Designing a minibinder against Thena_0803

The target is the bacterial UPF0235 protein Thena_0803, or possibly a single domain of it. Its sequence is: MDYKIELKVTPNAKKESIEIKDGKIYCKVSAPPEDGKANRRVIELISEFFDCKRKDVEIFSGEKSKNKILLIKSENIFKKIKGWEQ

The binder is a helical miniprotein of 94 residues, and it starts as: NHIPTDEEAARLVKAIRPMLAAIIIQMVHMREQGIEDPELSAKADELLGRYTGRIRELRKKRRFTREEKRELVAIARELTPFLDELEAHIEANQ

The site spans strands, helices and loops of the target. The strands contribute Y3, I5, I18 and I20, the helices contribute E48, F49, F50, I77, F78, K80 and I81, and the loops add D22, D51 and W84. Every structure and every change in binding described here comes from a computer model's assessment of predicted interfaces, and none is measured. Each variant is made from the running best, initially the starting design, and is compared with it.

What happens when R11->L and R17->F in the binder's first helix are combined with G49->M in its second? Predicted affinity falls sharply, and the starting design stays. Binder R17 originally forms a salt bridge with target D51 and hydrogen bonds to the backbone of target E48 and F49, neither of which a phenylalanine side chain can do. Binder G49 lies just within reach of target I20, where methionine may be crowded, while R11 has no regular partner on the target. The variant cannot be placed reliably, and no single substitution can be blamed.

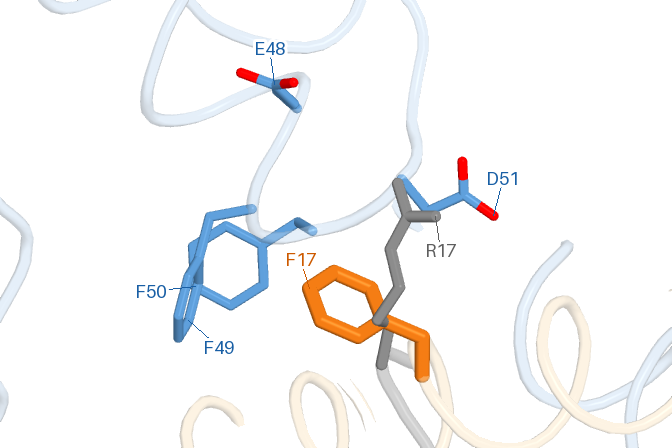
R17->F beside target E48, F49, F50 and D51, with the old side chain in gray, the new one in orange and target residues in blue. Here and below, any dashes link polar atoms that lie close in one sampled model; the description keeps to bonds found in a majority of the models.

What does T52->V do in the binder's second helix? It is predicted to be neutral and is not kept. Threonine and valine have nearly the same branched shape, and both rest against target I18 and F49. This suggests that the position works through its shape and has little use for the hydroxyl group.

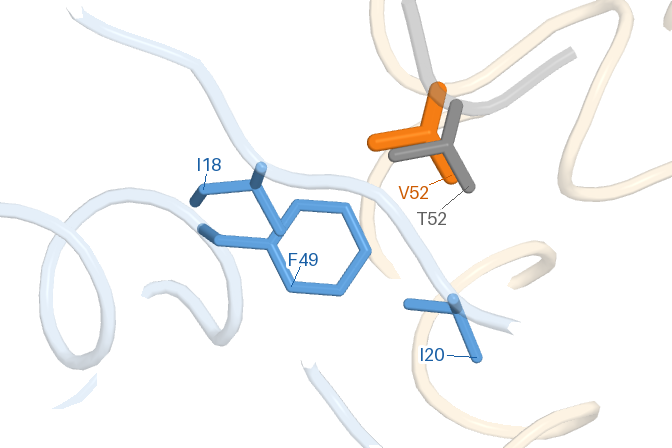
T52->V with target I18, I20 and F49.

How does D45->R fare, earlier in the same helix? It ranks far lower and is set aside. Binder D45 sits close to the like charge of target D22, so a positive residue might seem attractive. However, the aspartate also hydrogen bonds to that residue's backbone, and with arginine the model finds no dependable binding arrangement. The short backbone interaction may matter more than the nearby repulsion.

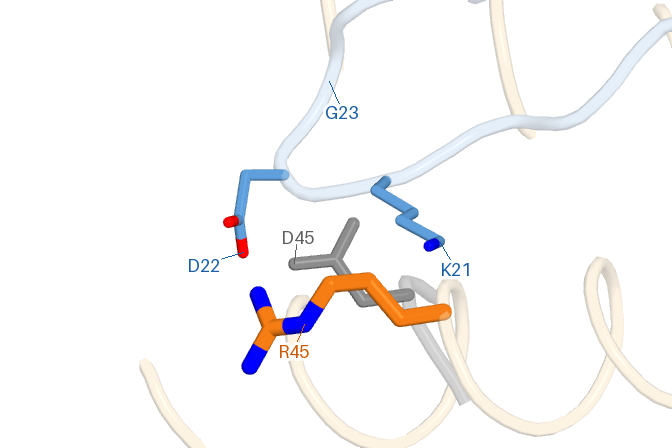
D45->R next to target K21, D22 and G23.

What if the binder's second helix takes L48->E, T52->R and R56->H together? The predicted effect is strongly negative, so none is retained. In the running best, binder L48 covers target I20, binder T52 meets target I18 and F49, and binder R56 lies along target F49 while hydrogen bonding to the backbone of target E16. The variant's position on the target is uncertain. Placing charges against this hydrophobic patch is a plausible cause, though histidine's shorter reach could also contribute.

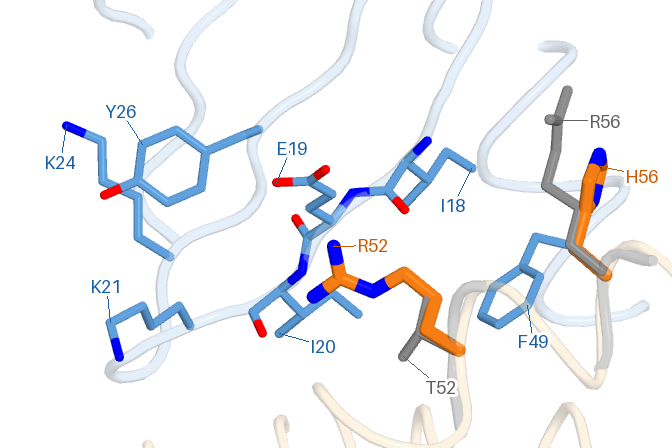
R56->H and T52->R, overlaid on the earlier design's pose, near target residues including I18, I20 and F49.

What comes of P18->N in the binder's first helix? It is predicted to be beneficial and becomes the running best. The proline touches target K80 and I81, whereas the asparagine touches target I77 and K80. Binder A21, I25 and R56 gain contacts with target F49, I77 and I18, respectively, while binder A15 leaves target W84 and binder H29 loses its packing against target Y3. Proline lacks the backbone NH that a regular helix uses, so replacing it may let this helix settle better along the site.

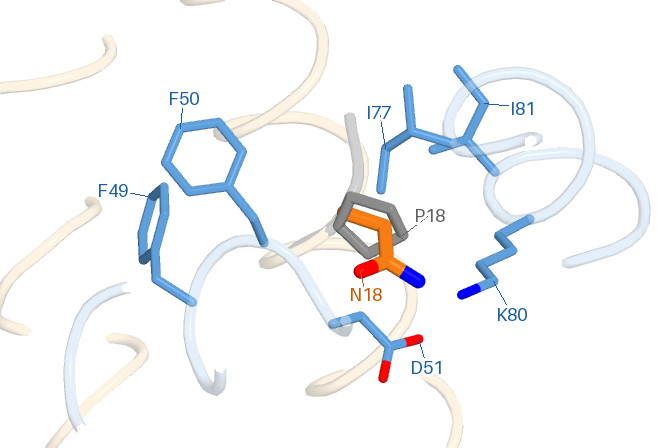
P18->N among target F49, F50, D51, I77, K80 and I81.

Does Q26->N, further along that helix, change anything? It is computed to be highly unfavorable, and glutamine stays. Binder Q26 leans on target F78, but asparagine makes no lasting contact, and binder N18 also loses target I77. Both side chains end in an amide, so the likely difference is reach: glutamine's extra methylene helps it meet the aromatic ring.

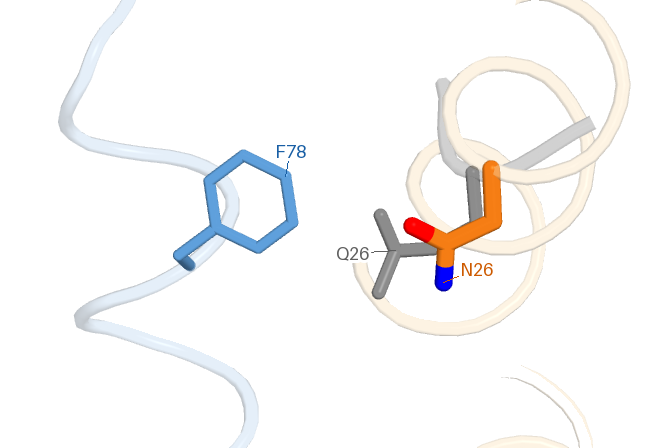
Q26->N beside target F78.

What about lysine in the binder's second helix, with D45->K? Predicted affinity drops steeply, and the substitution is discarded. Here the aspartate lies against target K21 and hydrogen bonds to the backbone of target D22, while the lysine variant has no trustworthy placement. As with arginine, a long positive side chain seems unable to replace a compact hydrogen bond acceptor.

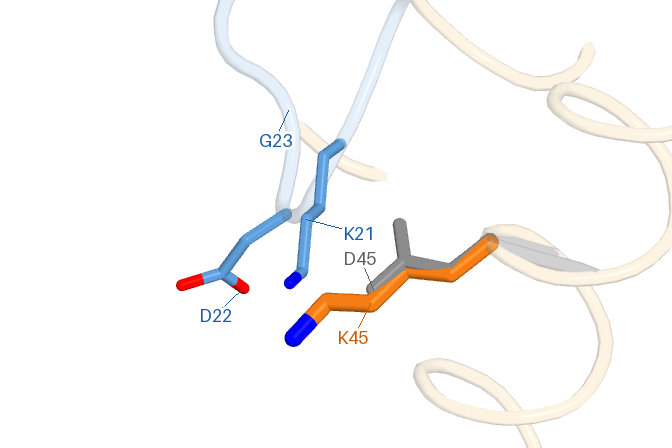
D45->K, superimposed on the earlier design's pose, with target K21, D22 and G23.

How does the design respond to L12->Q in its first helix? The variant ranks much lower and is not carried forward. Leucine offers a nonpolar surface to target W84, and glutamine keeps no such contact. Binder N18 also loses target I77 and K80, and binder M19 loses target I81. New contacts, including binder A15 with target W84 and a salt bridge from binder E87 to target K82, do not compensate. The tryptophan ring appears to prefer a hydrophobic neighbor here.

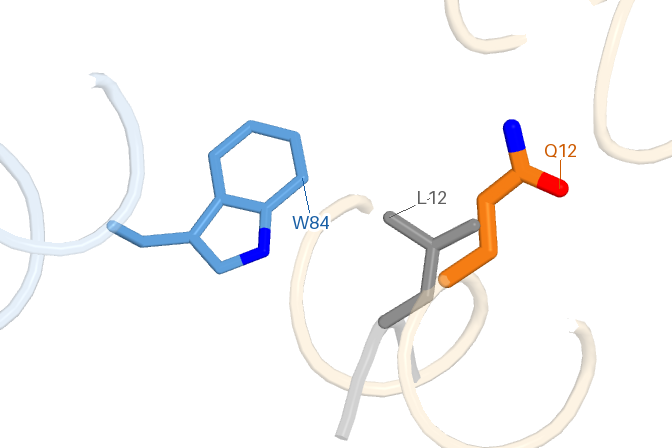
L12->Q beside target W84.

And L20->K, in the middle of the same helix? It is predicted to be strongly deleterious, so leucine remains. Binder L20 only grazes target F49 in the running best, yet with lysine the model cannot settle on a complex. That light contact hardly explains so large a loss. A charge in a partly buried position may disturb either the interface or the binder's own packing.

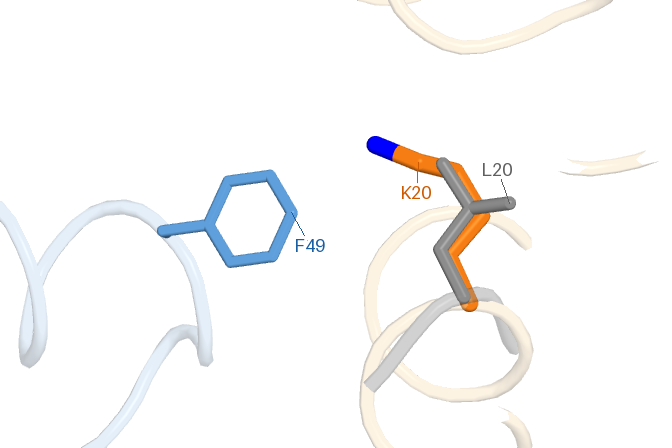
L20->K near target F49.

What follows from exchanging isomers in the binder's first helix, with I25->L? Predicted affinity rises, and this variant, which also carries N18, becomes the running best. Isoleucine contacts target Y3, F50, I77 and F78. Leucine retains Y3 and F50, and binder N18 loses target K80, so the contacts alone do not explain the gain. Leucine generally suits helices better, and its branching further from the backbone may fit these aromatic rings more comfortably.

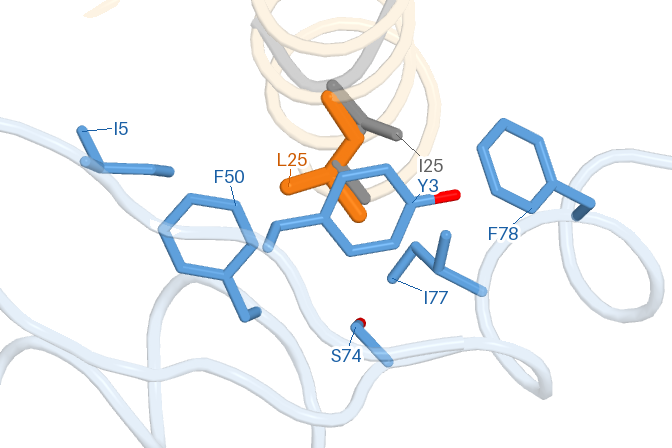
I25->L surrounded by target Y3, I5, F50, S74, I77 and F78.

What does A22->Q do, one turn back along that helix? Its predicted effect is large and negative, and alanine is kept. Binder A22 sits against target F78. Glutamine touches both F78 and target I81, and a salt bridge appears between binder K14 and target D51, but binder N18 and A21 both lose target I77. The larger side chain may prop the helix away from part of the site.

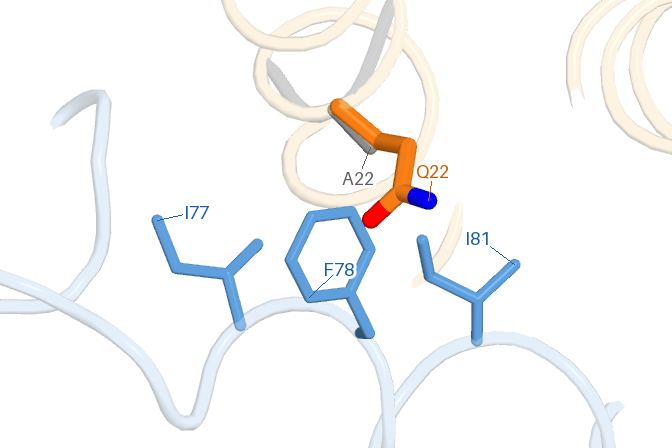
A22->Q facing target I77, F78 and I81.

How does methionine fare at the same binder position, with A22->M? It too ranks far lower and is dropped. Methionine keeps the contact with target F78, but binder N18 and A21 again lose target I77, and binder Q26 loses target F78. Since a polar and a nonpolar replacement cause similar losses, size is the more likely problem.

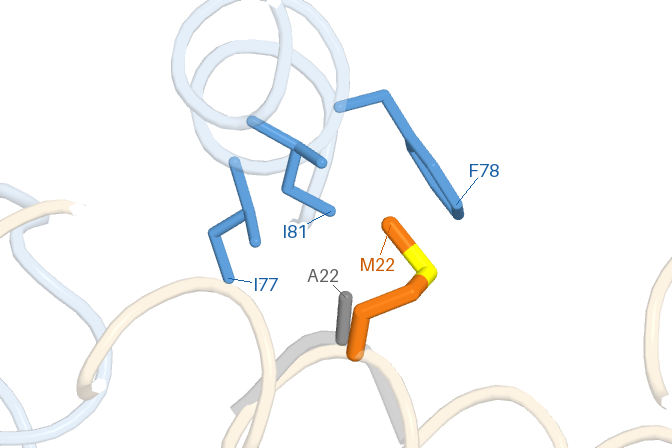
A22->M with target I77, F78 and I81.

What happens with R17->K, N18->R and Q26->S together in the binder's first helix? The combination is computed to be unfavorable, and the running best stands. At binder position 17, the salt bridge moves from target D51 to target E48, while the contact with target F49 and the backbone hydrogen bond persist. The new R18 pairs with target D51 in place of touching target I77, and S26 only brushes target I77 and F78. Binder A21 and A22 lose their contacts with I77 and F78, respectively, though other binder residues pick them up. The extra charge pairing may not repay the disturbed packing, but the substitutions cannot be judged separately.

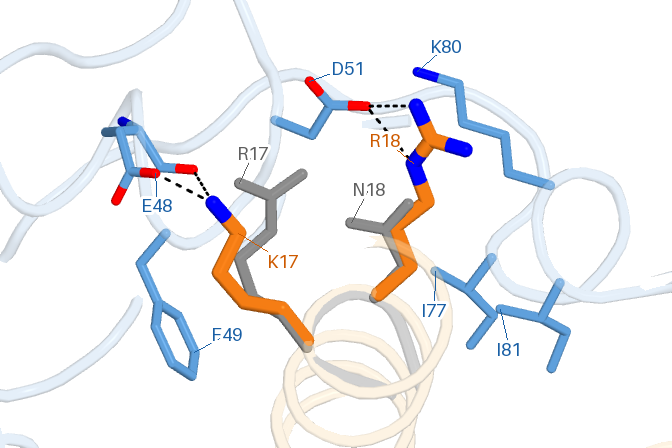
R17->K and N18->R near target E48, F49, D51, I77, K80 and I81.

Where does R62->K, in a binder loop, leave the design? It ranks about the same and is not adopted. Neither side chain engages the target consistently, and the positive charge is preserved, so the interface has little reason to change.

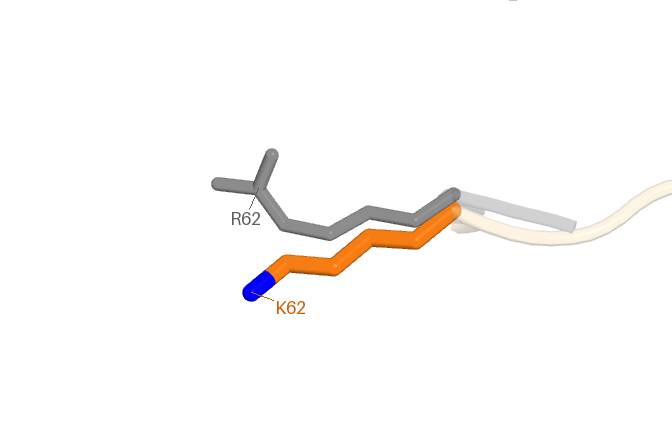
R62->K, with no target residue near enough to be drawn.

What if L20->V in the binder's first helix joins A76->V and R77->L in its third? Predicted affinity falls a long way, and all three are left behind. Position 20 stays in glancing contact with target F49, but binder A76 and R77 both touch target W84 and their replacements do not. Binder R17 also loses its hold on target F49 and the E48 backbone, and binder N18 leaves target I77. New salt bridges from binder D84 and E87 to target K82 do not rescue the variant. Poorer packing around the tryptophan may contribute, although no substitution is isolated.

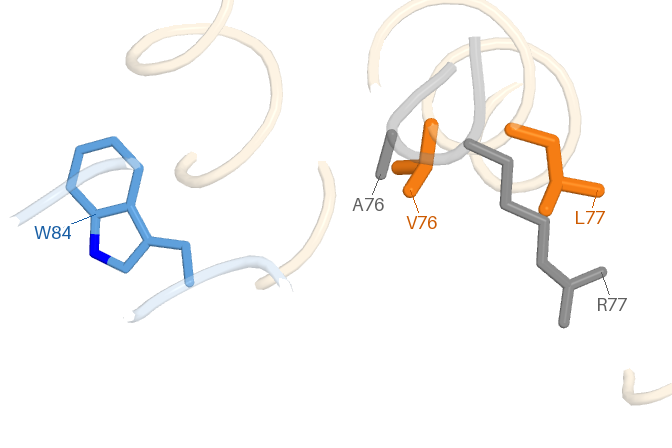
R77->L and A76->V beside target W84.

What does A76->M do on its own in the binder's third helix? It is predicted to be highly deleterious, so alanine stays. Methionine still touches target W84, and binder A15 gains a contact there, but binder R77 loses its contact with the ring and binder T80 loses its hydrogen bond to it. Binder D84 also comes near the like charge of target E85. A small residue at position 76 may leave the tryptophan room to sit among its other partners, which would also fit the variant containing valine.

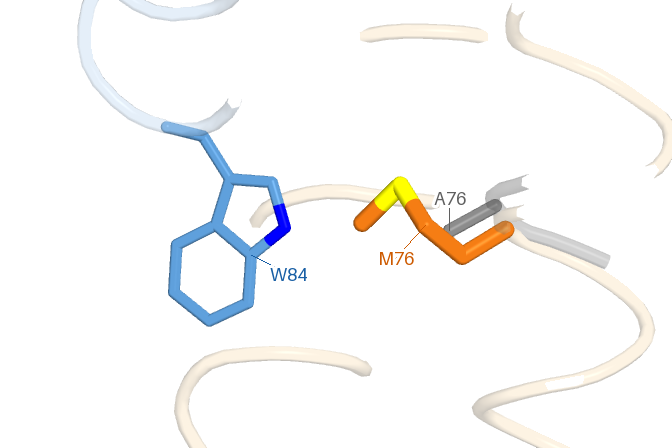
A76->M next to target W84.

How do A15->V in the binder's first helix and I75->A and E85->Q in its third fare together? They are computed to be favorable, and all three join N18 and L25 in the running best. Binder A15 only skims target I81 and W84, whereas valine makes firm contact with W84. Binder positions 75 and 85 have no persistent contact with the target before or after. Better hydrophobic cover for the tryptophan is a reasonable explanation, but indirect effects of the other two substitutions cannot be excluded.

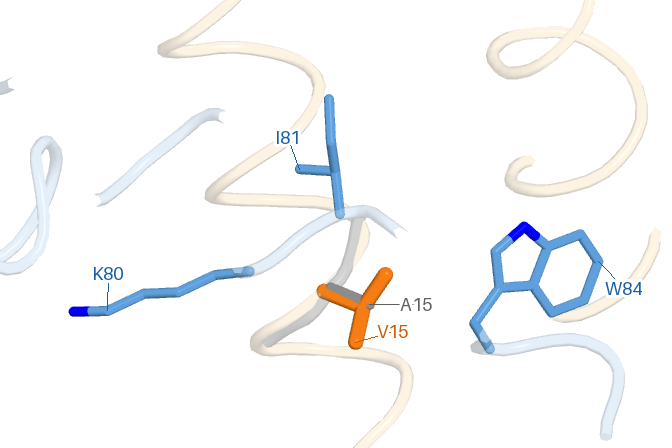
A15->V with target K80, I81 and W84.

What results from H29->R and E32->K in the binder's first helix, with D45->E in its second? The variant ranks far lower and is rejected. Binder H29 makes only marginal contact with target M1 and Y3, as does binder E32 with target K4, while binder D45 holds target K21 and the D22 backbone. The variant yields no reliable complex. Glutamate keeps the charge but adds length, which fits the idea that position 45 needs a short side chain, though the two new positive residues may also be responsible.

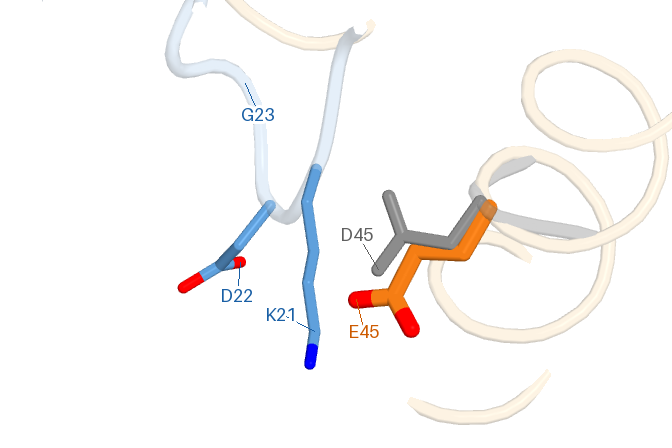
D45->E, placed on the earlier design's pose, beside target K21, D22 and G23.

What is the effect of V28->S in the binder's first helix? Predicted affinity is essentially unchanged, and valine is retained. Valine nestles against target Y3 and I5, whereas serine hydrogen bonds to the backbone of target K4. Binder I24 picks up target I5, and binder A21 loses target I77. The new interactions seem to roughly balance the lost packing.

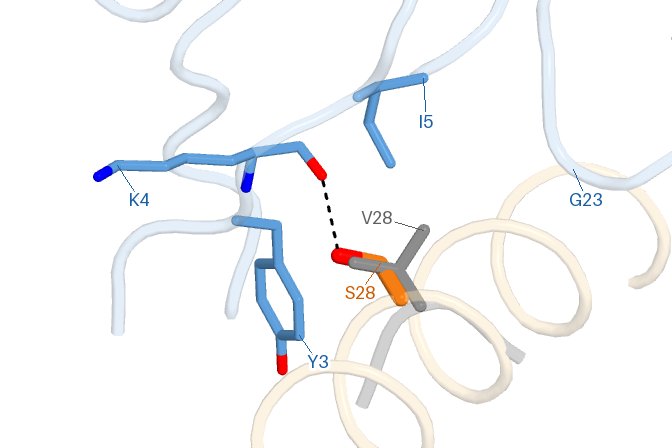
V28->S near target Y3, K4, I5 and G23.

The overall best design carries P18->N, I25->L, A15->V, I75->A and E85->Q. It ranks far higher than the starting design, and its interface is predicted with confidence. Its sequence is: NHIPTDEEAARLVKVIRNMLAAIILQMVHMREQGIEDPELSAKADELLGRYTGRIRELRKKRRFTREEKRELVAAARELTPFLDQLEAHIEANQ

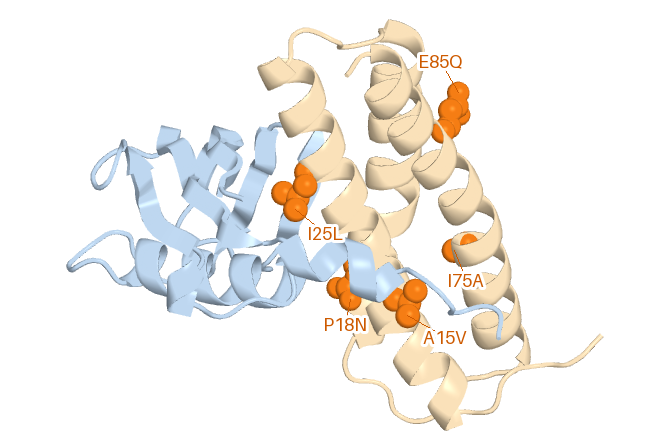
The whole final complex, with the target in pale blue, the binder in pale orange and the side chains that differ from the start as orange spheres.

What, then, does this target want from a binder? The predictions favor a closely fitted first helix lying across its hydrophobic surface. Binder A21, I24 and L25 cover the region around target F49 and F50, with leucine preferred to isoleucine at 25 and asparagine to proline at 18. Against target F78, they favor a small alanine at binder position 22 and the reach of glutamine at 26. Leucine is best kept at binder position 20, while 28 accepts either valine's packing or serine's hydrogen bond.

Around target W84, the predictions favor a snug enclosure made of the binder's nonpolar L12, V15 and M19, a small A76, the long side chain of R77 and a hydrogen bond from T80. On the binder's second helix, they favor keeping L48 and a compact threonine or valine at 52 over target I18 and I20, with aspartate at 45 for the backbone of target D22. Salt bridges from binder R17, R59 and E87 to target D51, E48 and K82, respectively, complete the modelled interface, although none is tested alone.

The predictions argue against bulk at binder positions 22 and 76, longer side chains at 45, a shorter one at 26, and polar or charged replacements for the leucines at 12 and 20. Where a variant gains a salt bridge but disturbs the hydrophobic packing, predicted affinity falls, so preserving the close fit comes first.